# Substitutions in a nanobody against a Cyanovirin-N domain-containing protein

The target is a Cyanovirin-N domain-containing protein from Diaporthales.

Target sequence: MQVSSIITAITLALSGTTLATDGFLDSCSNFTLTDLNGVRGRSPILTATCKLNETTMWSELNLNNCLGWSAIDCSFIFPPSGGFTDSVTGCNNTFYGGDEHFGENFGCYGPCTDSNPDEYYDVFTLNSIIGNTDGSLSC

Starting nanobody, numbered sequentially along the chain: QWQLVESGGGLVQAGGSLRLSCTASGFTGRIFIMGWYRQTAGNEREWVAFINRHGRTEYADSVKGRFTISRDNAKNTVYLQMNSLKPEDTAVYYCAAFGRFLDEVSWGQGTPVTVSS

Predicted structure:
């Protein structure tokens, strides 16, 4: 019985549900994203109001805990390896249409060890890695 | 300035497939992100997909699982494979590439796609 319960739970978790690490646009609203100007060392803070059953909860998420930057690949990396904000500048949150597109093209300029040029621009889609875990933004 | 040239649009039945292509002409080797947007009359352009220099892809939720973006570095070409097409995918599809500055997006001329029901 306990073995069957463990197997059933694992199977349900793996086959029937998406981990709540992505898709925050489906159940959250009222977004803000601070520090979009990408000053080195300052972290963008995402805030939102997210659904939990019949209520909503406000939360914030430090994006430096969600993404990293690779100067070798000249791009964002996920999962992070030491964050990105000490490396990058010139960040923006580009999206077209309404708030259901928020964070579609979160982009920054970061260092690049490729011999030409010194800095490169990359974008990342926040909805692909940020979710709503029990009313809180999470990655 | 280099140019983006799209092709592959057309008329297709719902449930069908199309493959769009976009080739960079006059390219100097500084395009790191290429992608696709689409636009219907009277509306803003809608982002569809991006691919970065190392092949990482990103998709709008409305196309995820049905569309695949890829690139052929030898041909300086990006592709959009569109499967399981729906009438709401009807739009003019634009290739986009980001330059060295955030406000420099290079656009193609657009290739119309019509999906009939």
């Amino acid at each position: 019985m306990q073995v069957s319960s463990i197997i059933t739970a694992i199977t349900l978790a793996l086959s029937g549900t998406t981990l709540a690490t992505d898709g925050f646009l489906d159940s959250c609203s009222n977004f803000t994203l601070t520090d979009l100007n990408g000053v080195r060392g300052r972290s963008p803070i995402l805030t939102a109001t997210c659904k939990l059953n019949e209520t909503t909860m406000w939360s914030e998420l430090n994006l430096n805990n969600c993404l990293g930057w690779s100067a070798i690949d000249c791009s964002f990396i996920f999962p992070p390896s030491g964050g990105f904000t000490d490396s990058v500048t010139g960040c923006n949150n580009t999206f077209y249409g309404g708030d259901e597109h928020f964070g579609e093209n979160f982009g920054c300029y970061g260092p690049c060890t490729d011999s030409n040029p010194d800095e490169y621009y990359d974008v990342f889609t926040l909805n692909s890695i940020i979710g709503n875990t029990d009313g809180s933004l999470s990655c | 300035q280099w140019q983006l040239v799209e092709s592959g649009g057309g008329l297709v039945q719902a449930g069908g497939s199309l493959r769009l292509s976009c080739t960079a002409s006059g390219f100097t080797g500084r395009i790191f992100i290429m992608g696709w947007y689409r636009q219907t009359a009277g509306n803003e352009r809608e982002w569809v997909a991006f691919i970065n220099r190392h092949g990482r892809t990103e998709y709008a939720d409305s196309v995820k699982g049905r569309f695949t973006i890829s690139r052929d570095n030898a041909k300086n070409t990006v592709y959009l494979q569109m499967n399981s097409l729906k009438p709401e995918d009807t739009a003019v599809y634009y290739c986009a590439a980001f330059g060295r500055f955030l406000d420099e997006v290079s656009w193609g001329q657009g290739t119309p796609v019509t999906v009939s029901s």

All structures and binding outcomes described here are computed, and none is measured.

## CDR1 and CDR3 around target Y121

The first design carries I33V in CDR1, and its predicted affinity improves over the start. Like isoleucine, valine rests against target Y121, D122 and V123, while binder F32 gains contact with target E119. The shorter side chain may let the loop settle more comfortably. This design becomes the reference, the best so far and the basis for further substitutions.

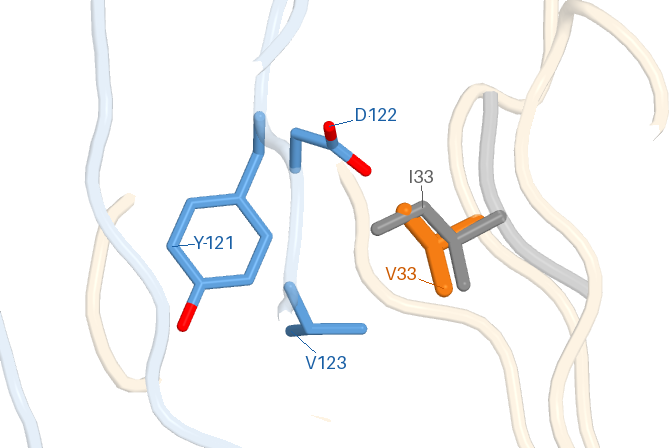
I33V beside target Y121, D122 and V123, with the old side chain in gray, the new one in orange and target residues in blue. Each close-up shows one of several predicted models, with close polar atoms joined by dashes; the text counts only contacts that most of the models share.

What L102A in CDR3 produces is much weaker predicted binding. The leucine lies against target G90 and Y121, whereas the alanine design cannot be placed reliably on the target. A methyl group probably leaves too much of this surface uncovered, and leucine is kept.

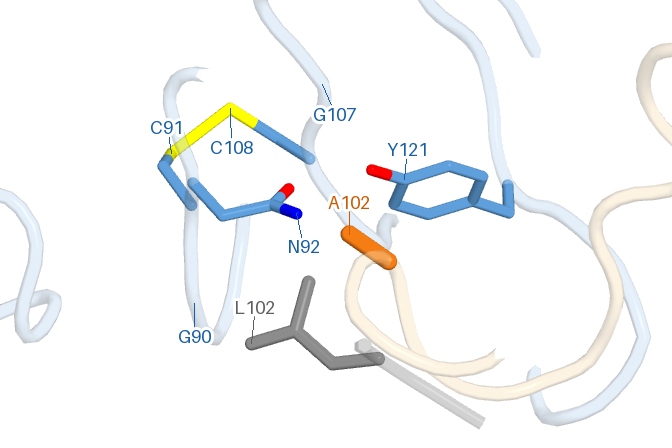
L102A laid onto the earlier design's pose, near target G90, C91, N92 and Y121.

## CDR2 around target C74 and D122

In terms of predicted binding, H54R is an improvement over the reference. Histidine touches target D73 and hydrogen-bonds to its backbone. Arginine instead meets target C74 and forms a salt bridge with target D114, while binder F32 loses its contact with target E119. A longer, positively charged side chain seems to suit this acidic region, and H54R is carried forward.

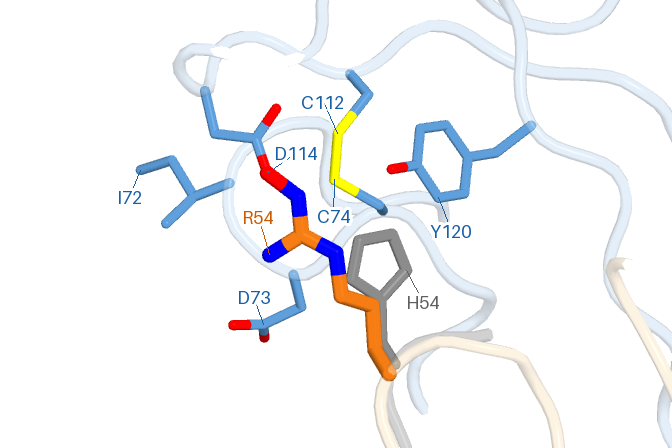
H54R with the old binder laid onto the new pose, near target D73, C74 and D114.

With R56F, modelled affinity falls far below that of the reference. Arginine pairs with the charge of target D122, hydrogen-bonds to the backbone of target V123 and leans on target F124. The phenylalanine design has no dependable binding geometry, plausibly because a ring can offer packing but cannot replace the polar interactions. Arginine stays.

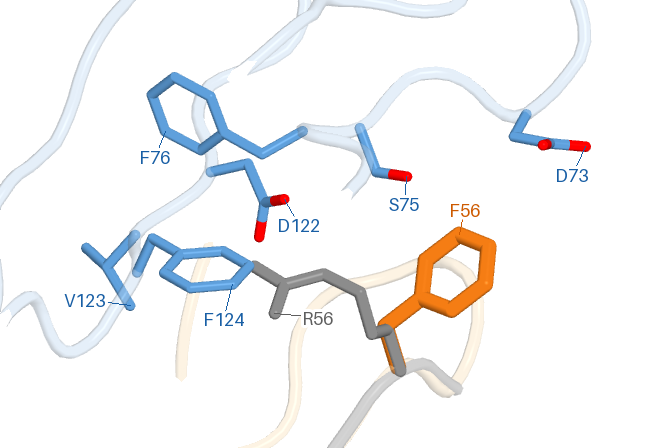
R56F laid onto the earlier design's pose, near target D122, V123 and F124.

## The target's Y121–F124 strand and Y96 loop

V33F produces much weaker binding in the model and is set aside. Phenylalanine keeps valine's contacts with target Y121 and V123 but not with D122. CDR2 also rearranges: binder R53 engages target C74 and D114, and binder R54 leaves C74. Binder R100 gains contact with target P117. These scattered changes suggest that the bulky ring alters how the nanobody sits.

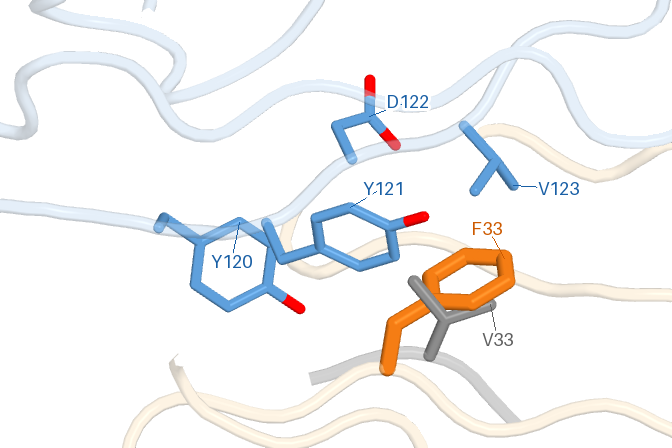
V33F beside target Y120, Y121, D122 and V123.

For predicted binding, V105Y in CDR3 is a large step backward. Valine only grazes target Y96, and tyrosine finds no lasting partner, although the backbone of binder L102 gains a hydrogen bond to target Y109. The contacts do not explain so large a loss. The reference keeps valine.

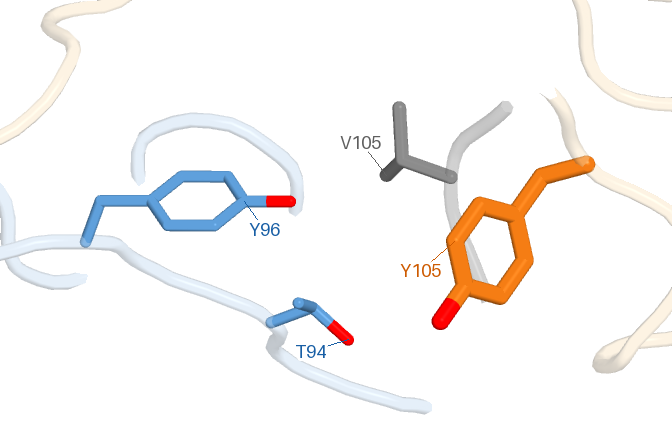
V105Y near target T94 and Y96.

The computed affinity of the R56L design is greatly diminished. No reliable complex emerges to compare with arginine's hold on target D122, V123 and F124. Leucine is smaller than phenylalanine and not aromatic, so their shared lack of charge and hydrogen-bond donors is a likelier cause than ring shape. The substitution is dropped.

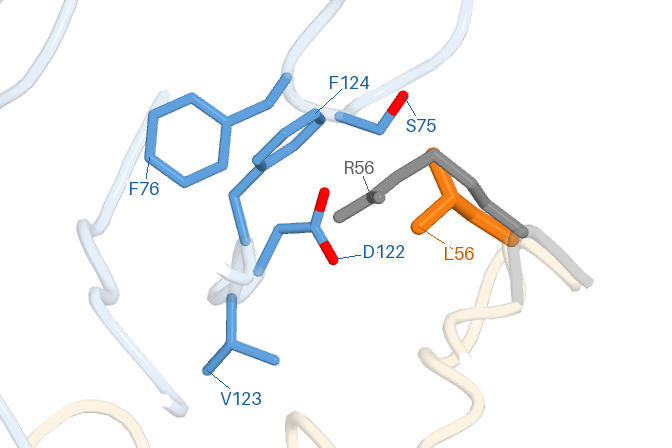
R56L laid onto the earlier design's pose, near target D122, V123 and F124.

## CDR1 and CDR2 around target Y120 and D122

What R53Y in CDR2 yields is much tighter predicted binding. In the reference, binder R53 lies against target Y120, and tyrosine keeps that partner, so the contacts alone do not account for the gain. An aromatic ring may fit this tyrosine better than a flexible arginine does, and removing a positive charge beside binder R54 may also help. R53Y joins I33V and H54R in the reference.

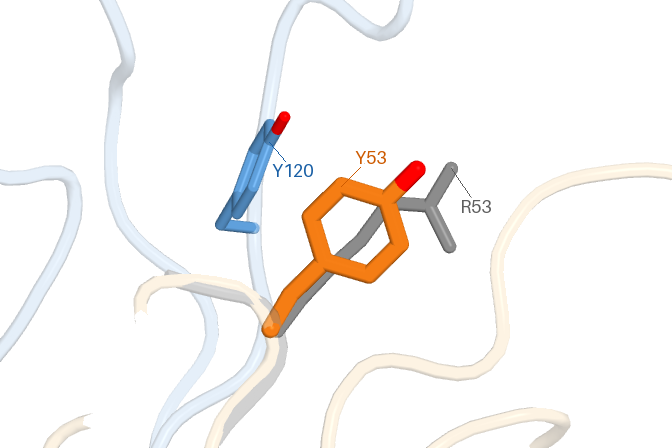
R53Y beside target Y120.

In modelled binding, F32L in CDR1 is a major setback from the new reference. Phenylalanine spans target Y120 and Y121, whereas leucine reaches only Y121. Binder R30 also loses its packing against target Y120, and binder E58 its hydrogen bonds to target T125. The ring may therefore help seat the wider interface, and it is retained.

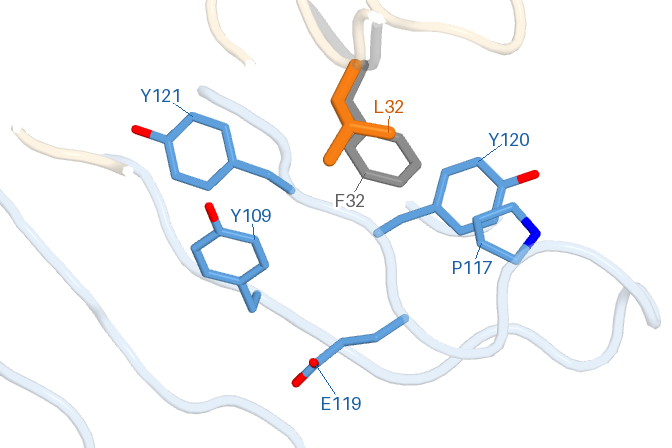
F32L near target Y109, Y120 and Y121.

With N52K in CDR2, predicted affinity drops sharply. Asparagine sits against target D122 and hydrogen-bonds to it. Lysine forms a salt bridge there and a hydrogen bond to the backbone of target V123, but binder R56 gives up its own bridge to D122 and turns to target D73 and S75. Binder V33 loses contact with target Y121, as does binder E44 with target G97. The added charge appears to displace an existing partner, and it is not kept.

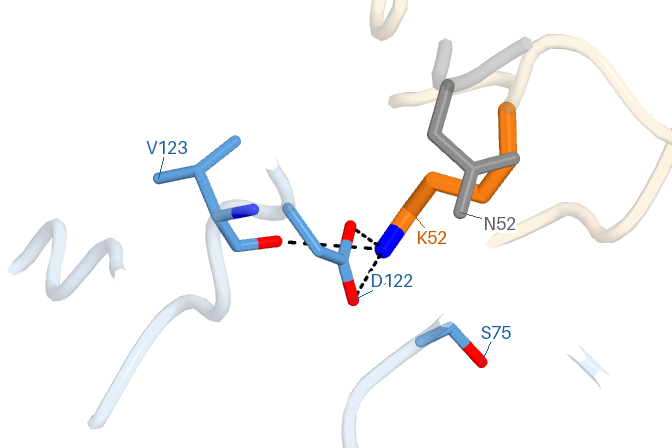
N52K beside target S75, D122 and V123.

N52Y gives far weaker computed binding than the reference. The model settles on no trustworthy arrangement, so the new contacts are unknown. A tyrosine ring is probably too large for the space where asparagine bonds to target D122. Asparagine remains.

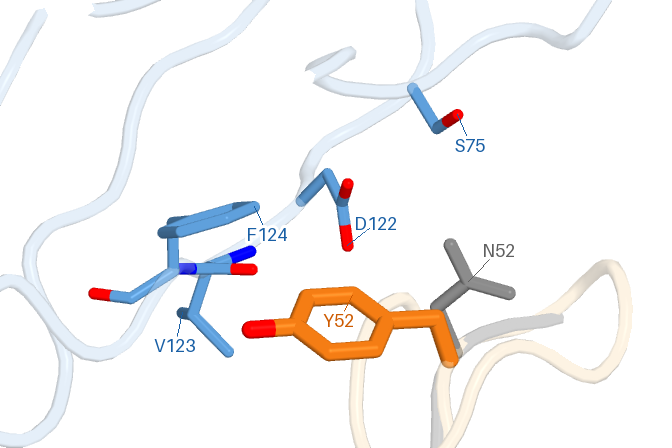
N52Y laid onto the earlier design's pose, near target S75, D122 and V123.

In terms of expected binding, F32V is a long step backward and is discarded. Valine makes no persistent contact with the target, presumably being too short to reach target Y120 and Y121 as phenylalanine does. A new salt bridge between binder R30 and target D118 does not compensate.

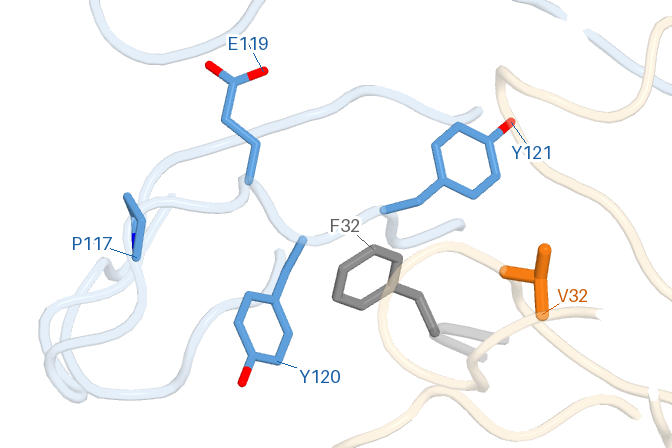
F32V near target P117, E119, Y120 and Y121.

Predicted affinity is much reduced by N52R, leaving the reference unchanged. Arginine could in principle pair with target D122, asparagine's partner, but the design yields no convincing complex. Together with lysine and tyrosine, this suggests that binder position 52 has little room for a larger side chain, whatever its charge.

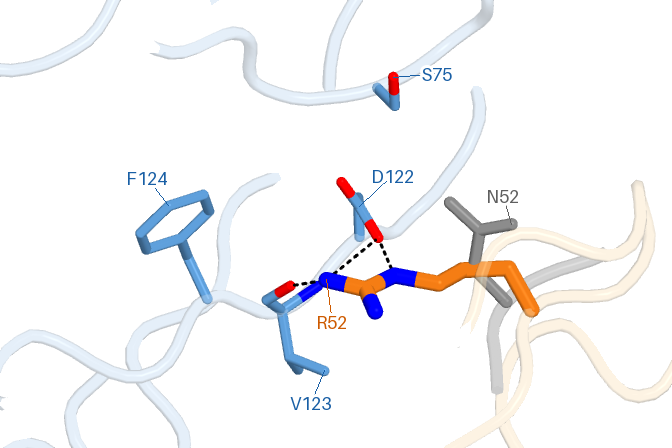
N52R near target S75, D122, V123 and F124.

What F32I produces is far weaker modelled binding. Isoleucine does not sustain phenylalanine's contacts with target Y120 and Y121 or find others, and binder L102 slips away from target N92. As with leucine and valine, hydrophobicity alone seems unable to replace the reach and flat face of the ring, so phenylalanine stays.

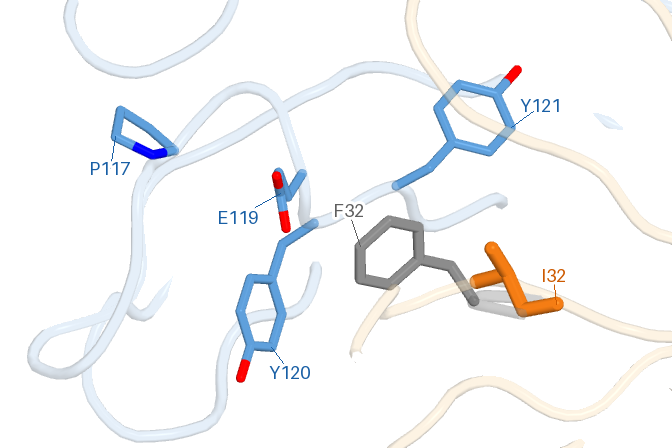
F32I near target P117, E119, Y120 and Y121.

## CDR3 beside target T94 and Y96

For predicted binding, V105I is neither a clear gain nor a clear loss. Where valine brushes target Y96, isoleucine rests on target T94. Binder R45 replaces binder Y37 against target Y96, and binder N52 gains a hydrogen bond to target S75, but binder E44 comes near the like charge of target E100. These changes may roughly cancel, and the substitution is not carried forward.

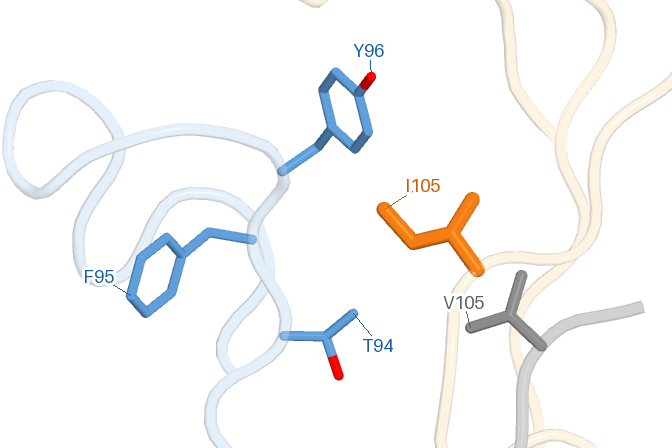
V105I near target T94, F95 and Y96.

## CDR1 along the target's Y120–V123 segment

With V33Y, computed affinity declines steeply from the reference. Valine fits against target Y121, D122 and V123, whereas the tyrosine design cannot be positioned with confidence. As with phenylalanine, an aromatic side chain probably crowds this strand. Valine is kept.

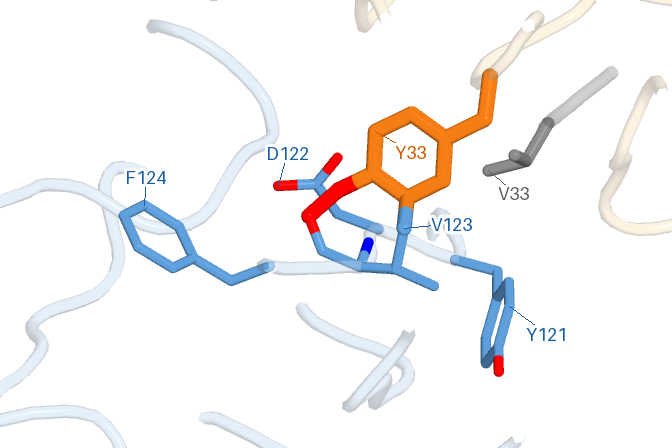
V33Y near target Y121, D122, V123 and F124.

F32W results in much weaker predicted binding and is not adopted. Tryptophan touches target Y120 and Y121 just as phenylalanine does, but binder R30 no longer packs against Y120. The larger ring may disturb that neighbour, although the contacts only partly explain the size of the loss.

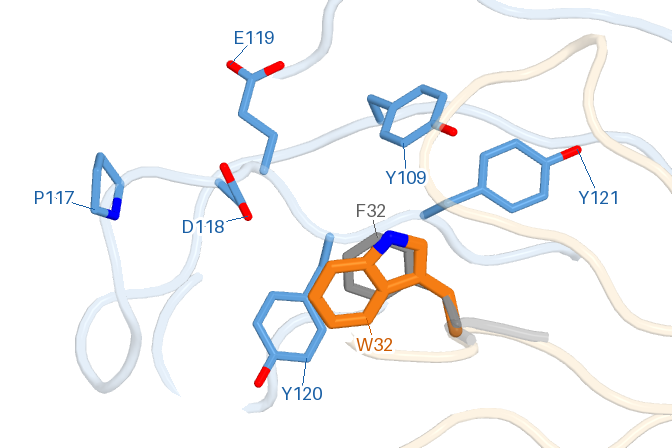
F32W near target Y109, E119, Y120 and Y121.

## The whole interface

The best design overall combines I33V, H54R and R53Y. It is predicted to bind far better than the start, and its interface is modelled with confidence.

Final sequence: QWQLVESGGGLVQAGGSLRLSCTASGFTGRIFVMGWYRQTAGNEREWVAFINYRGRTEYADSVKGRFTISRDNAKNTVYLQMNSLKPEDTAVYYCAAFGRFLDEVSWGQGTPVTVSS

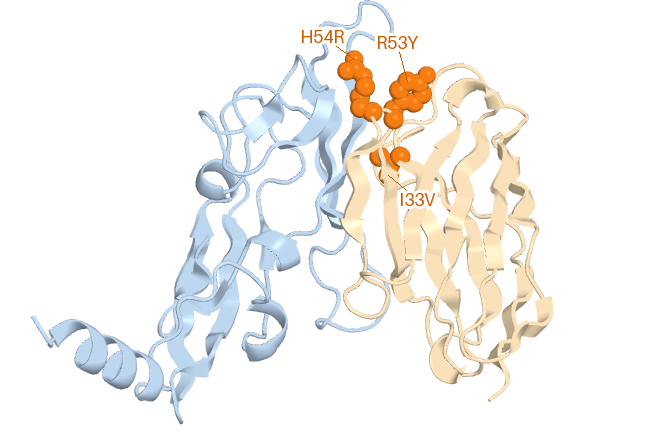
The final complex, with the target in pale blue, the binder in pale orange and the side chains from I33V, R53Y and H54R as orange spheres.

The predictions favor a binder that closely covers the target strand from Y120 to F124. Target Y120 and Y121 are best served by phenylalanine at binder position 32 and tyrosine at 53, with a compact valine at 33 alongside. Target D122 favors a small hydrogen-bonding asparagine at binder position 52 and a salt-bridging arginine at 56. On either side, the models prefer arginine at binder position 54, against target C74, and leucine at 102, which in the final complex covers target G90, C91, N92 and Y109. Binder position 105 accepts valine or isoleucine.

Within the binder, the predictions argue against aromatic rings at 33, aliphatic residues or tryptophan at 32, long or bulky residues at 52, hydrophobic replacements at 56, truncation at 102 and tyrosine at 105. Fit appears to matter as much as chemical class, since even a complementary charge is unfavorable where it seems to crowd an existing partner.